The target is a universal stress protein from Fictibacillus, or possibly one domain of it: MNVYKNILVAVDGSKGAETAFDRAVAVALRNEASLMLAHVIESSLNIPREYSGGLRTQSIEKSEAWADQLLNNFKIKAIERGVKDVRTKIAMGTPKVEIIKGIAPFNSTDLIICGATGTNALQRIFIGSVSEYISRNASCDVLIVRE

The starting antibody's heavy (HC) and light (LC) variable domains, each numbered sequentially, are: VH: DVQLQESGPSLVKPSQTLSLTCSVTGDSIRYQDWSWIRKFPGNRLEYMGYVDTGGEPYYNPSLKSRISITRDTSKNQYYLDLNSVTTEDTATYYCANGPGEYWGQGTLVTVSA VL: DIVLTQSPATLSVTPGNSVSLSCRASQSIRKSVHWYQQKSHESPRLLIKAASMLASGIPSRFSGSGSGTDFTLSINSVETEDFGMYFCQQSYQTIPTFGGGTKLEIK

Predicted structure:
């Protein structure tokens, strides 16, 4: 029984994201669903405004290169495991907002899969702020994957 | 204030390649899907295809191997090539972002001998 | 291919009255419908996304509803600047398709 057709998994290089990815592949195979692998480069207000021209450009280029490599590695793994329709999306902004408002609606996403924690949160009994926001605010089913 | 501007020839002969450029200002093209859409005489819209944030193109099957959509993030431009045109390709061509929030003004391309 | 059928083809209305435009999909597309307005010699303008979400900068007299196969764009108290073509678009498939359009004209 195919409940889901368009699955979105948000990844950020954390172990939580790897665990979420593994579950997303399993769910996609079971449902014969498409899989969208998404990464949001944080448009951090922590980037000093004094960084202009070259330095800010270099930081963005490194983040883009890292995100491209991350997404391509996951894409290859998903294809090798048998997912027939795997796509990637890179965005810049606030991760929780971009996932819910920018990517999911226009991907026709019917399931968002995310890890319980992200790259900088080690809350053993709490859901990370991005996953918590997504679970409260998404207009589709959300699966939060624990390690 | 994202703005898109189509540019290219307004007249193309049958069997030639139609090549259009979309120039984007106000934001980087790196972070959205970018599409080409055309409107035929008679108000019929056809989505031709798009290039995603990773640079991967997706094409309308009706255009098969005739279409190529590419981008150059350093110039903040993306492109349409449509090969082997006929008079049936006469249309107004629009560039737009994936969600359709921003559109160019459109450029009429006539295919005529 | 998912076919979107818009009706009526032409709708004549007196300004101040309300109207509803129909878009019917050949198979379920859940809420993956978007509505565009196109006036003469202008580019399409996104009005409604994901069946019911009002796009940025669009007046609240526009609203959308529906899910599955039947979708409606409603314009409450039509204004003179609202006349023109209206298209629905599905994004359920990788390559979207458009409906044939509804012309909204002054009665």
């Amino acid at each position: 029984m195919n409940v889901y057709k368009n699955i979105l998994v948000a990844v950020d290089g954390s172990k939580g994201a790897e665990t979420a990815f593994d579950r997303a592949v399993a769910v996609a195979l079971r449902n014969e669903a498409s899989l969208m692998l998404a990464h949001v480069i944080e448009s951090s207000l922590n980037i000093p405004r004094e960084y202009s021209g070259g330095l800010r450009t270099q930081s963005i280029e490194k983040s883009e290169a890292w995100a491209d490599q991350l997404l391509n590695n996951f894409k290859i793994k998903a294809i090798e495991r048998g997912v027939k329709d795997v796509r990637t999306k890179i965005a810049m902004g606030t991760p929780k907002v971009e996932i819910i408002k920018g990517i999911a609606p226009f991907n026709s996403t019917d399931l968002i899969i995310c890890g319980a924690t992200g790259t900088n949160a080690l809350q053993r009994i709490f859901i990370g702020s991005v996953s918590e926001y997504i679970s409260r605010n998404a207009s589709c089913d959300v699966l939060i994957v624990r390690e | 204030d994202v703005q898109l501007q189509e540019s290219g020839p307004s007249l193309v002969k049958p069997s030639q390649t139609l090549s259009l450029t979309c120039s984007v200002t106000g934001d980087s093209i790196r972070y959205q899907d970018w599409s080409w859409i055309r409107k035929f005489p008679g108000n019929r819209l056809e989505y031709m295809g798009y290039v995603d944030t990773g640079g991967e193109p997706y094409y309308n099957p009706s255009l098969k191997s005739r279409i190529s959509i590419t981008r150059d993030t350093s110039k903040n431009q993306y492109y349409l090539d449509l090969n082997s045109v006929t008079t049936e390709d006469t249309a107004t061509y629009y560039c737009a972002n994936g969600p359709g929030e921003y559109w160019g003004q459109g450029t009429l391309v006539t295919v005529s001998a | 291919d998912i076919v979107l059928t818009q009706s009526p083809a032409t709708l004549s209305v007196t300004p101040g009255n309300s109207v509803s435009l129909s878009c019917r999909a050949s198979q379920s597309i859940r809420k993956s419908v978007h509505w565009y307005q196109q006036k003469s010699h202008e580019s399409p303008r996104l009005l409604i996304k994901a069946a019911s979400m009002l796009a940025s900068g669009i007046p609240s007299r526009f609203s959308g509803s529906g899910s599955g196969t039947d979708f409606t764009l409603s314009i409450n108290s039509v204004e003179t600047e609202d006349f023109g073509m209206y298209f629905c678009q599905q994004s359920y498939q990788t390559i979207p398709t458009f409906g044939g359009g509804t012309k909204l004209e002054i009665k």

Every structure here, and every gain, loss or tie, is computed rather than measured.

What does HC Tyr58Lys do? The CDR-H2 tyrosine packs against Arg87 on a target strand. The variant ranks lower, with no reliable binding pose, and is dropped. In these surroundings, trading a ring for a positive charge near an arginine may be unfavorable.

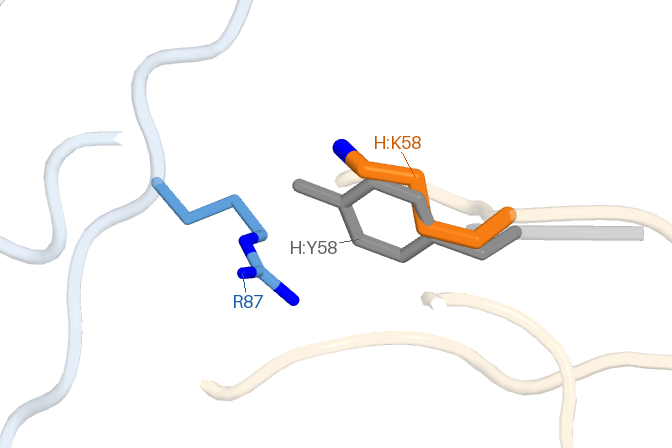
HC Tyr58Lys near target Arg87, with the old side chain gray, the new one orange and target residues blue. Here and below, any dashes link polar atoms that lie close in one sampled model; the description keeps to bonds found in a majority of the models.

How does LC Ser91Arg fare in CDR-L3? The serine's backbone hydrogen-bonds to Ser108 in a target loop. The mutation is predicted to be advantageous and is kept. Arginine makes the same backbone bond, so the contacts don't explain the gain.

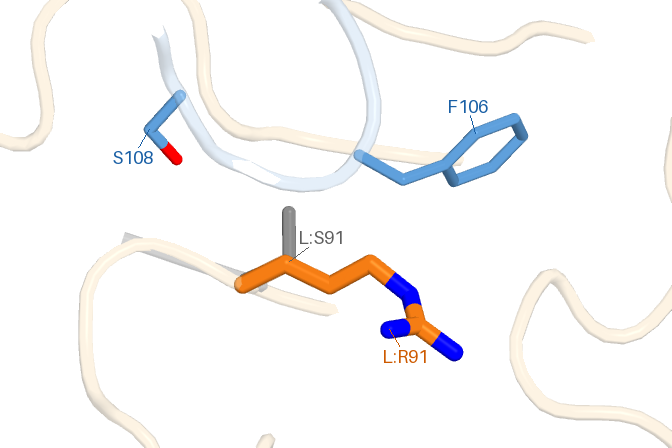
LC Ser91Arg beside target Phe106 and Ser108.

What about HC Arg30His/Tyr31Lys in CDR-H1? Arg30 forms salt bridges with Glu64 and Asp68 on a target helix, while Tyr31 hydrogen-bonds to Glu64 and packs against it and target Ile90, Ala91 and Met92. The pair ranks far lower and is discarded. No dependable pose emerges. Losing either the charge pairing or the ring's packing could be responsible.

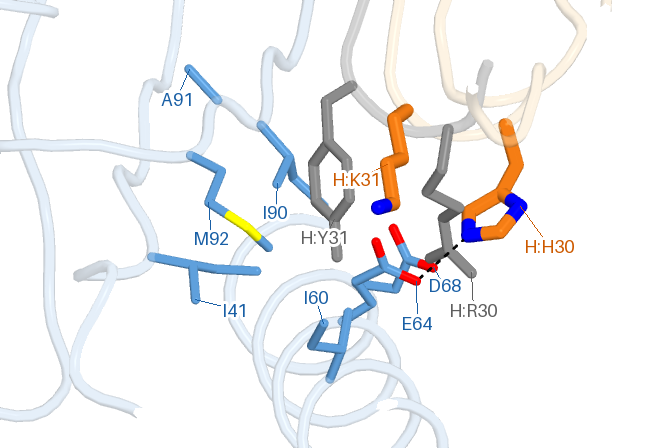
HC Arg30His/Tyr31Lys with target Glu64, Asp68, Ile90, Ala91 and Met92.

Next, what happens with HC Tyr31Arg/LC Arg91Ala? These replace the tyrosine lying against target Glu64 and Ile90 to Met92, and the arginine whose backbone bonds to target Ser108. The variant comes out far behind in the prediction, its placement uncertain. A charged side chain may suit the tyrosine's largely nonpolar patch poorly, though neither mutation is isolated.

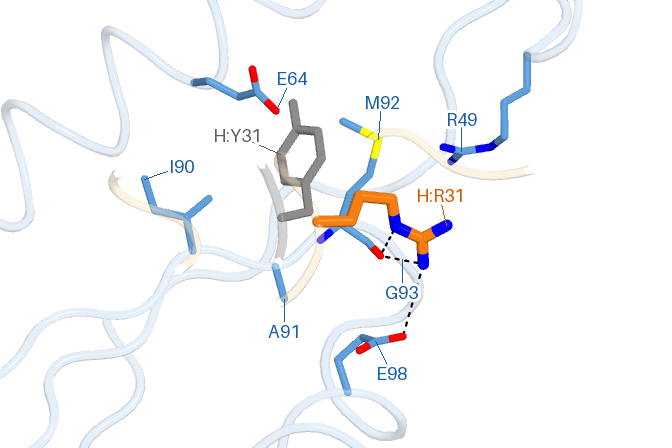
HC Tyr31Arg near target Glu64, Ile90, Ala91 and Met92.

How does LC Arg30Pro affect CDR-L1? This arginine packs against target Lys5 and forms a salt bridge with target Asp110. Proline is predicted to be severely damaging, and the model cannot settle on a pose. The lost charge pair is a likely cause, and proline may also distort the loop.

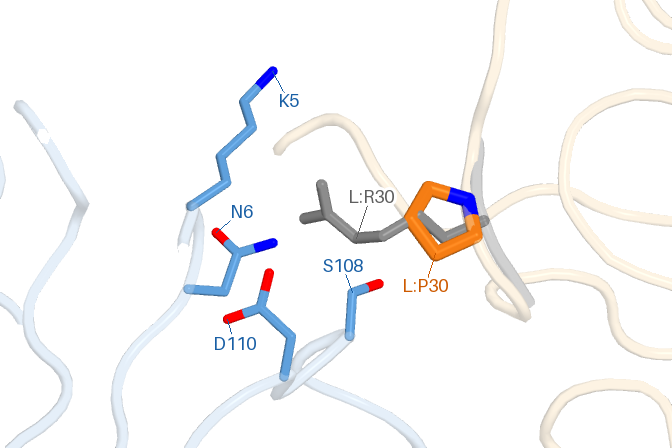
LC Arg30Pro near target Lys5 and Asp110.

What does an extra methylene do in HC Asp33Glu? The CDR-H1 aspartate forms a salt bridge with target Lys89. The variant ranks higher and becomes the best design so far. Glutamate keeps the bridge and packs against target Lys89 and Phe106, while HC Tyr50 gains a hydrogen bond to target Arg87. Greater reach with the same charge probably helps.

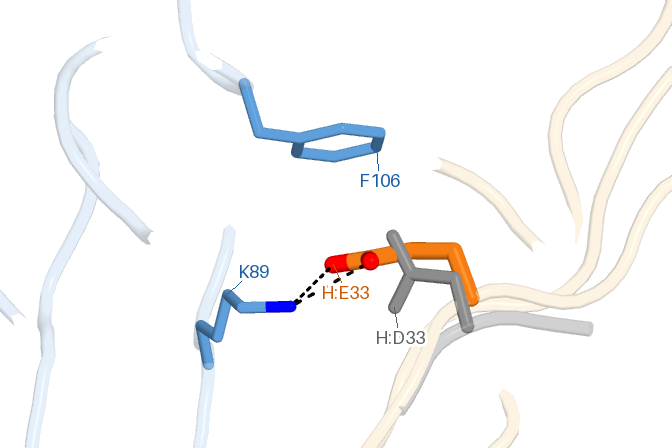
HC Asp33Glu with target Lys89 and Phe106.

Does HC Pro99Thr matter? This CDR-H3 proline only grazes target Phe106. The mutation is predicted to be tolerated, ranking about level, and is not kept. Threonine's contact is just as faint, which may explain the tie, although LC Thr94 picks up contacts with target Asp85 and Arg87.

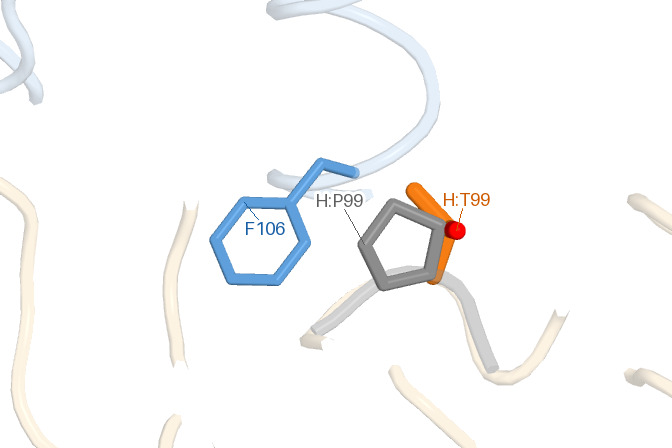
HC Pro99Thr beside target Phe106.

What follows from HC Thr53Val? In CDR-H2, the threonine packs against target Lys89 and hydrogen-bonds to the backbone of target Ile90. Valine ranks far lower and yields no trustworthy pose. It has nearly the same shape but carries a methyl in place of the hydroxyl, suggesting that the hydrogen bond is important.

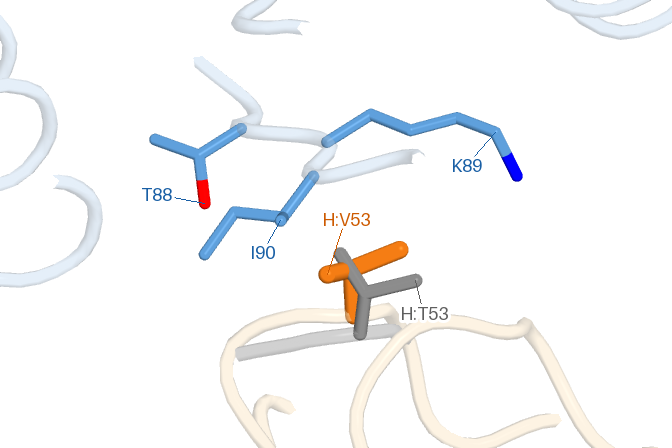
HC Thr53Val laid onto the earlier design's pose, with target Thr88, Lys89 and Ile90.

Where does HC Arg30Glu/LC Tyr92His land? The arginine pairs with target Glu64 and Asp68, and the CDR-L3 tyrosine rests against target Lys5. The prediction puts this variant far behind, without a convincing pose. Glutamate would face like charges on the helix, a plausible penalty, but the histidine may contribute too.

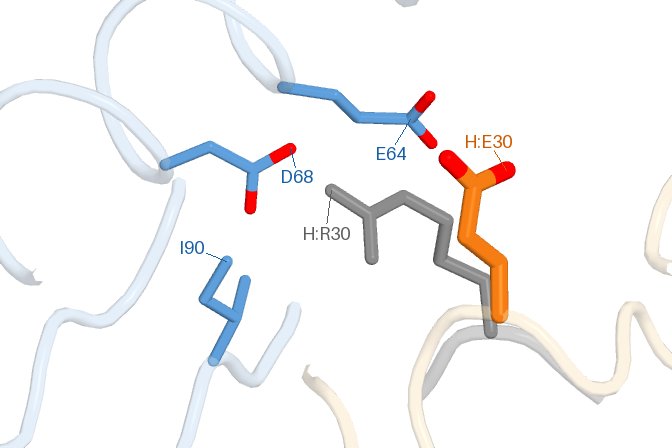
HC Arg30Glu laid onto the earlier design's pose, with target Glu64, Asp68 and Ile90.

What is the effect of LC Ser32Trp? The small CDR-L1 serine hydrogen-bonds to target Ser108. Tryptophan comes out ahead in the prediction and is carried forward. It packs against Ser108 instead, so covering this loop with a broad ring seems to be worth more than the hydrogen bond.

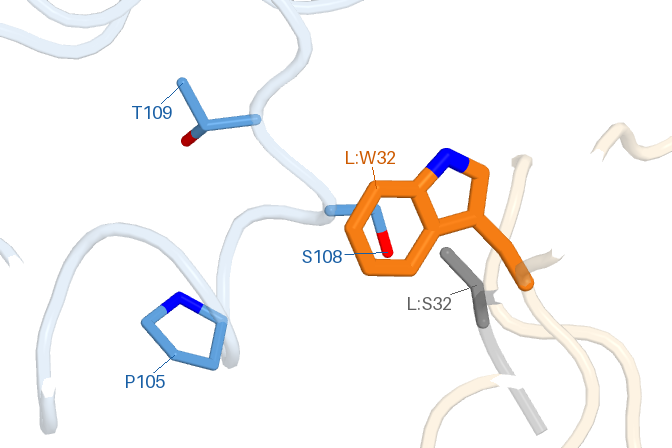
LC Ser32Trp with target Pro105, Ser108 and Thr109.

And HC Arg30Ser/LC Arg30Tyr? The HC arginine bridges to target Glu64 and Asp68. The LC arginine bridges to target Asp110 and now hydrogen-bonds to the backbone of target Val3. Together the mutations are predicted to be highly damaging, leaving the pose unresolved. Neither replacement can pair with an acid by charge, though their separate costs are unknown.

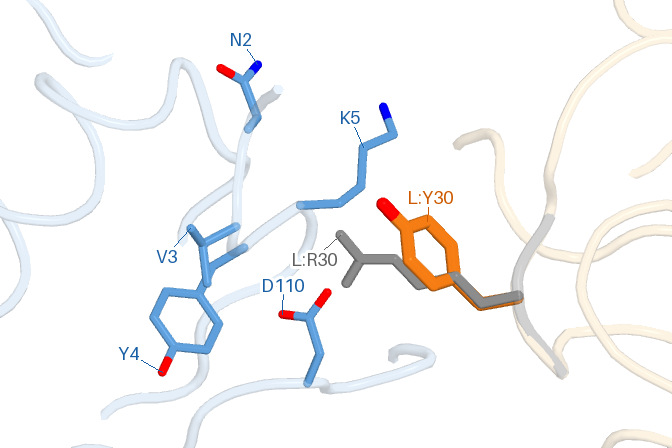
LC Arg30Tyr laid onto the earlier design's pose, near target Val3, Lys5 and Asp110.

How does CDR-H2 respond to HC Glu56Asp/Tyr58Lys? Glu56 just brushes Lys75 on a target helix, and Tyr58 packs against target Arg87. The pair ranks higher than the best design so far, and both mutations stay. Asp56 forms a salt bridge with Lys75, while Lys58 forms one with target Asp85 and hydrogen-bonds to the backbone of target Val86. LC Tyr92 and Thr94 gain hydrogen bonds to target Asp110 and Arg87, respectively, as HC Tyr50 loses its bond to Arg87. Lys58 ranked lower when tried alone, so its value seems to depend on Asp56 or on the mutations kept since.

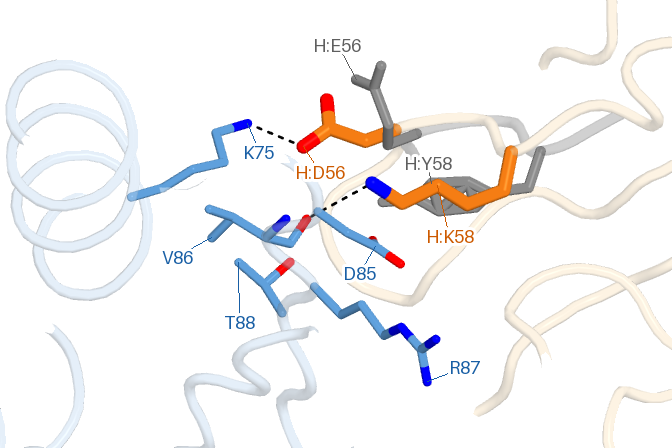
HC Glu56Asp/Tyr58Lys with target Lys75, Asp85, Val86 and Arg87.

What comes of HC Asp56Glu/LC Arg30Ser? The aspartate forms a salt bridge with target Lys75, and the arginine forms one with target Asp110. This variant ranks far lower, with no reliable pose. The result echoes the other replacements of LC Arg30, but it also restores the Glu56 and Lys58 combination from the first trial, so either mutation could be at fault.

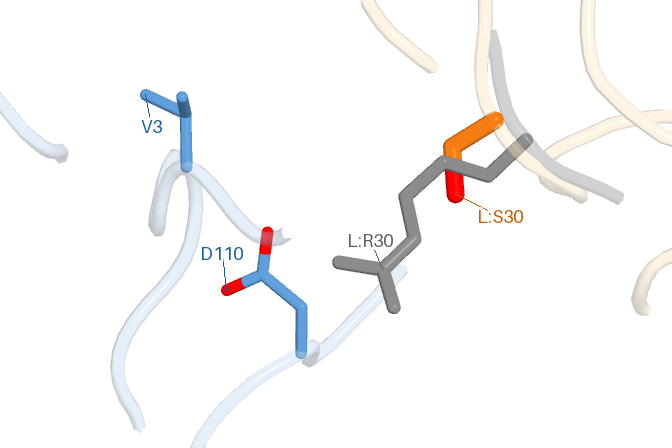
LC Arg30Ser near target Val3 and Asp110.

What about HC Tyr50Phe/Thr53Ser, also in CDR-H2? Tyr50 hardly reaches target Arg87, while Thr53 packs against target Lys89 and hydrogen-bonds to the backbone of target Ile90. The pair is predicted to be advantageous and is adopted. Phe50 packs against Arg87. Ser53 retains the threonine's contacts, packs against Ile90 and adds a backbone-to-backbone hydrogen bond with target Thr88.

Nearby, HC Asp52 bonds to Thr88's backbone, HC Tyr31's backbone bonds to Lys89, and HC Glu33 switches its salt bridge from Lys89 to Arg87. LC Lys31 loses a hydrogen bond to target Ser139. Serine, unlike valine, keeps the hydroxyl, and its smaller size may let the loop sit closer to the strand, but the credit belongs to the pair.

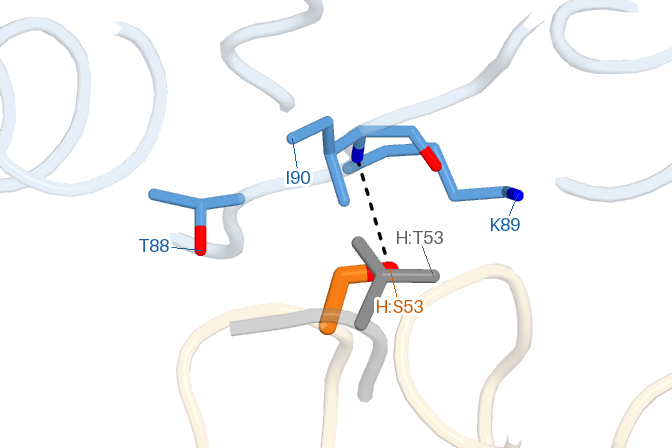
HC Thr53Ser with target Thr88, Lys89 and Ile90.

How does HC Asp52Ser fare? This CDR-H2 aspartate hydrogen-bonds to the backbone of target Thr88. The variant falls far behind in the prediction and is set aside. Serine keeps that bond, and HC Asp56 gains bonds to Thr88, but the backbones of HC Ser53 and Gly54 lose theirs, and HC Glu33 swings back from target Arg87 to Lys89. Aspartate may hold the loop in the shape that fits the strand.

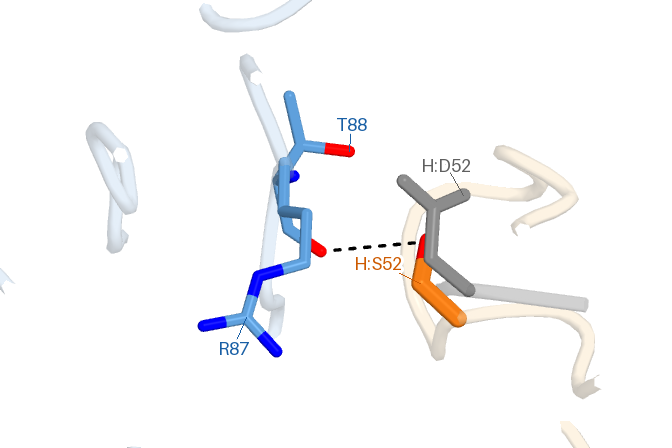
HC Asp52Ser with target Arg87 and Thr88.

What does HC Arg30Leu do? The arginine packs against target Glu64 and Ile90 and bridges to target Glu64 and Asp68, though it also lies near the like-charged target Arg56. Leucine ranks lower and is not kept. It preserves the packing and removes the repulsion but loses the salt bridges, which suggests that the positive charge is worth its cost.

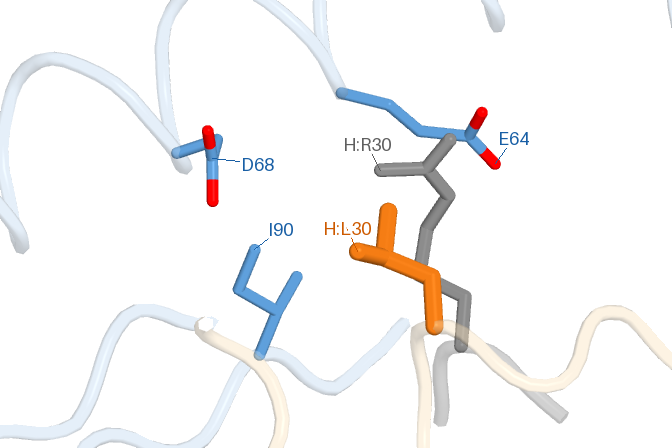
HC Arg30Leu with target Glu64, Asp68 and Ile90.

The best design overall carries HC Asp33Glu/Tyr50Phe/Thr53Ser/Glu56Asp/Tyr58Lys and LC Ser32Trp/Ser91Arg. It ranks far higher than the start, and its interface is predicted with confidence: VH: DVQLQESGPSLVKPSQTLSLTCSVTGDSIRYQEWSWIRKFPGNRLEYMGFVDSGGDPKYNPSLKSRISITRDTSKNQYYLDLNSVTTEDTATYYCANGPGEYWGQGTLVTVSA VL: DIVLTQSPATLSVTPGNSVSLSCRASQSIRKWVHWYQQKSHESPRLLIKAASMLASGIPSRFSGSGSGTDFTLSINSVETEDFGMYFCQQRYQTIPTFGGGTKLEIK

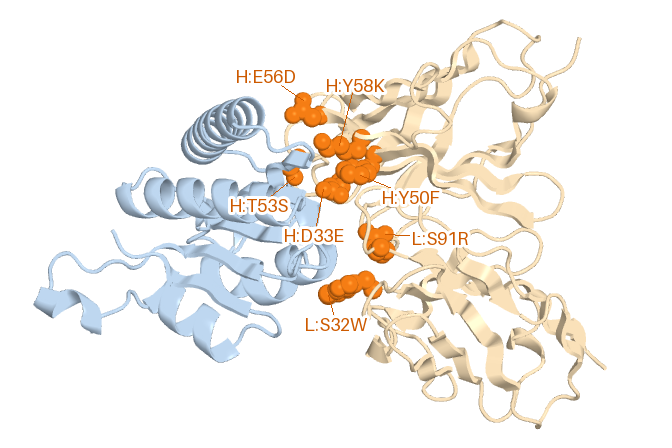
The final complex, with the target pale blue, the binder pale orange and the side chains that differ from the start as orange spheres.

So what does this target want from a binder? The predictions favor a close fit along its strand from Asp85 to Met92, with aspartate at HC 52 and a small hydroxyl side chain at HC 53 bonding to the target backbone. Aromatic rings at HC 31 and HC 50 pack against that strand, and tryptophan at LC 32 covers target Ser108. Arginine is favored at LC 91, for unclear reasons.

The predictions also favor matched charges: arginine at HC 30 for target Glu64 and Asp68, arginine at LC 30 for target Asp110, and glutamate at HC 33 for target Arg87 or Lys89. Aspartate at HC 56 and lysine at HC 58 are favored together, facing target Lys75 and Asp85.

The changes to avoid, on these estimates, are removing either Arg30, losing the hydroxyl at HC 53, swapping HC Asp52 for serine and, on evidence from paired mutations only, putting a positive charge in place of HC Tyr31.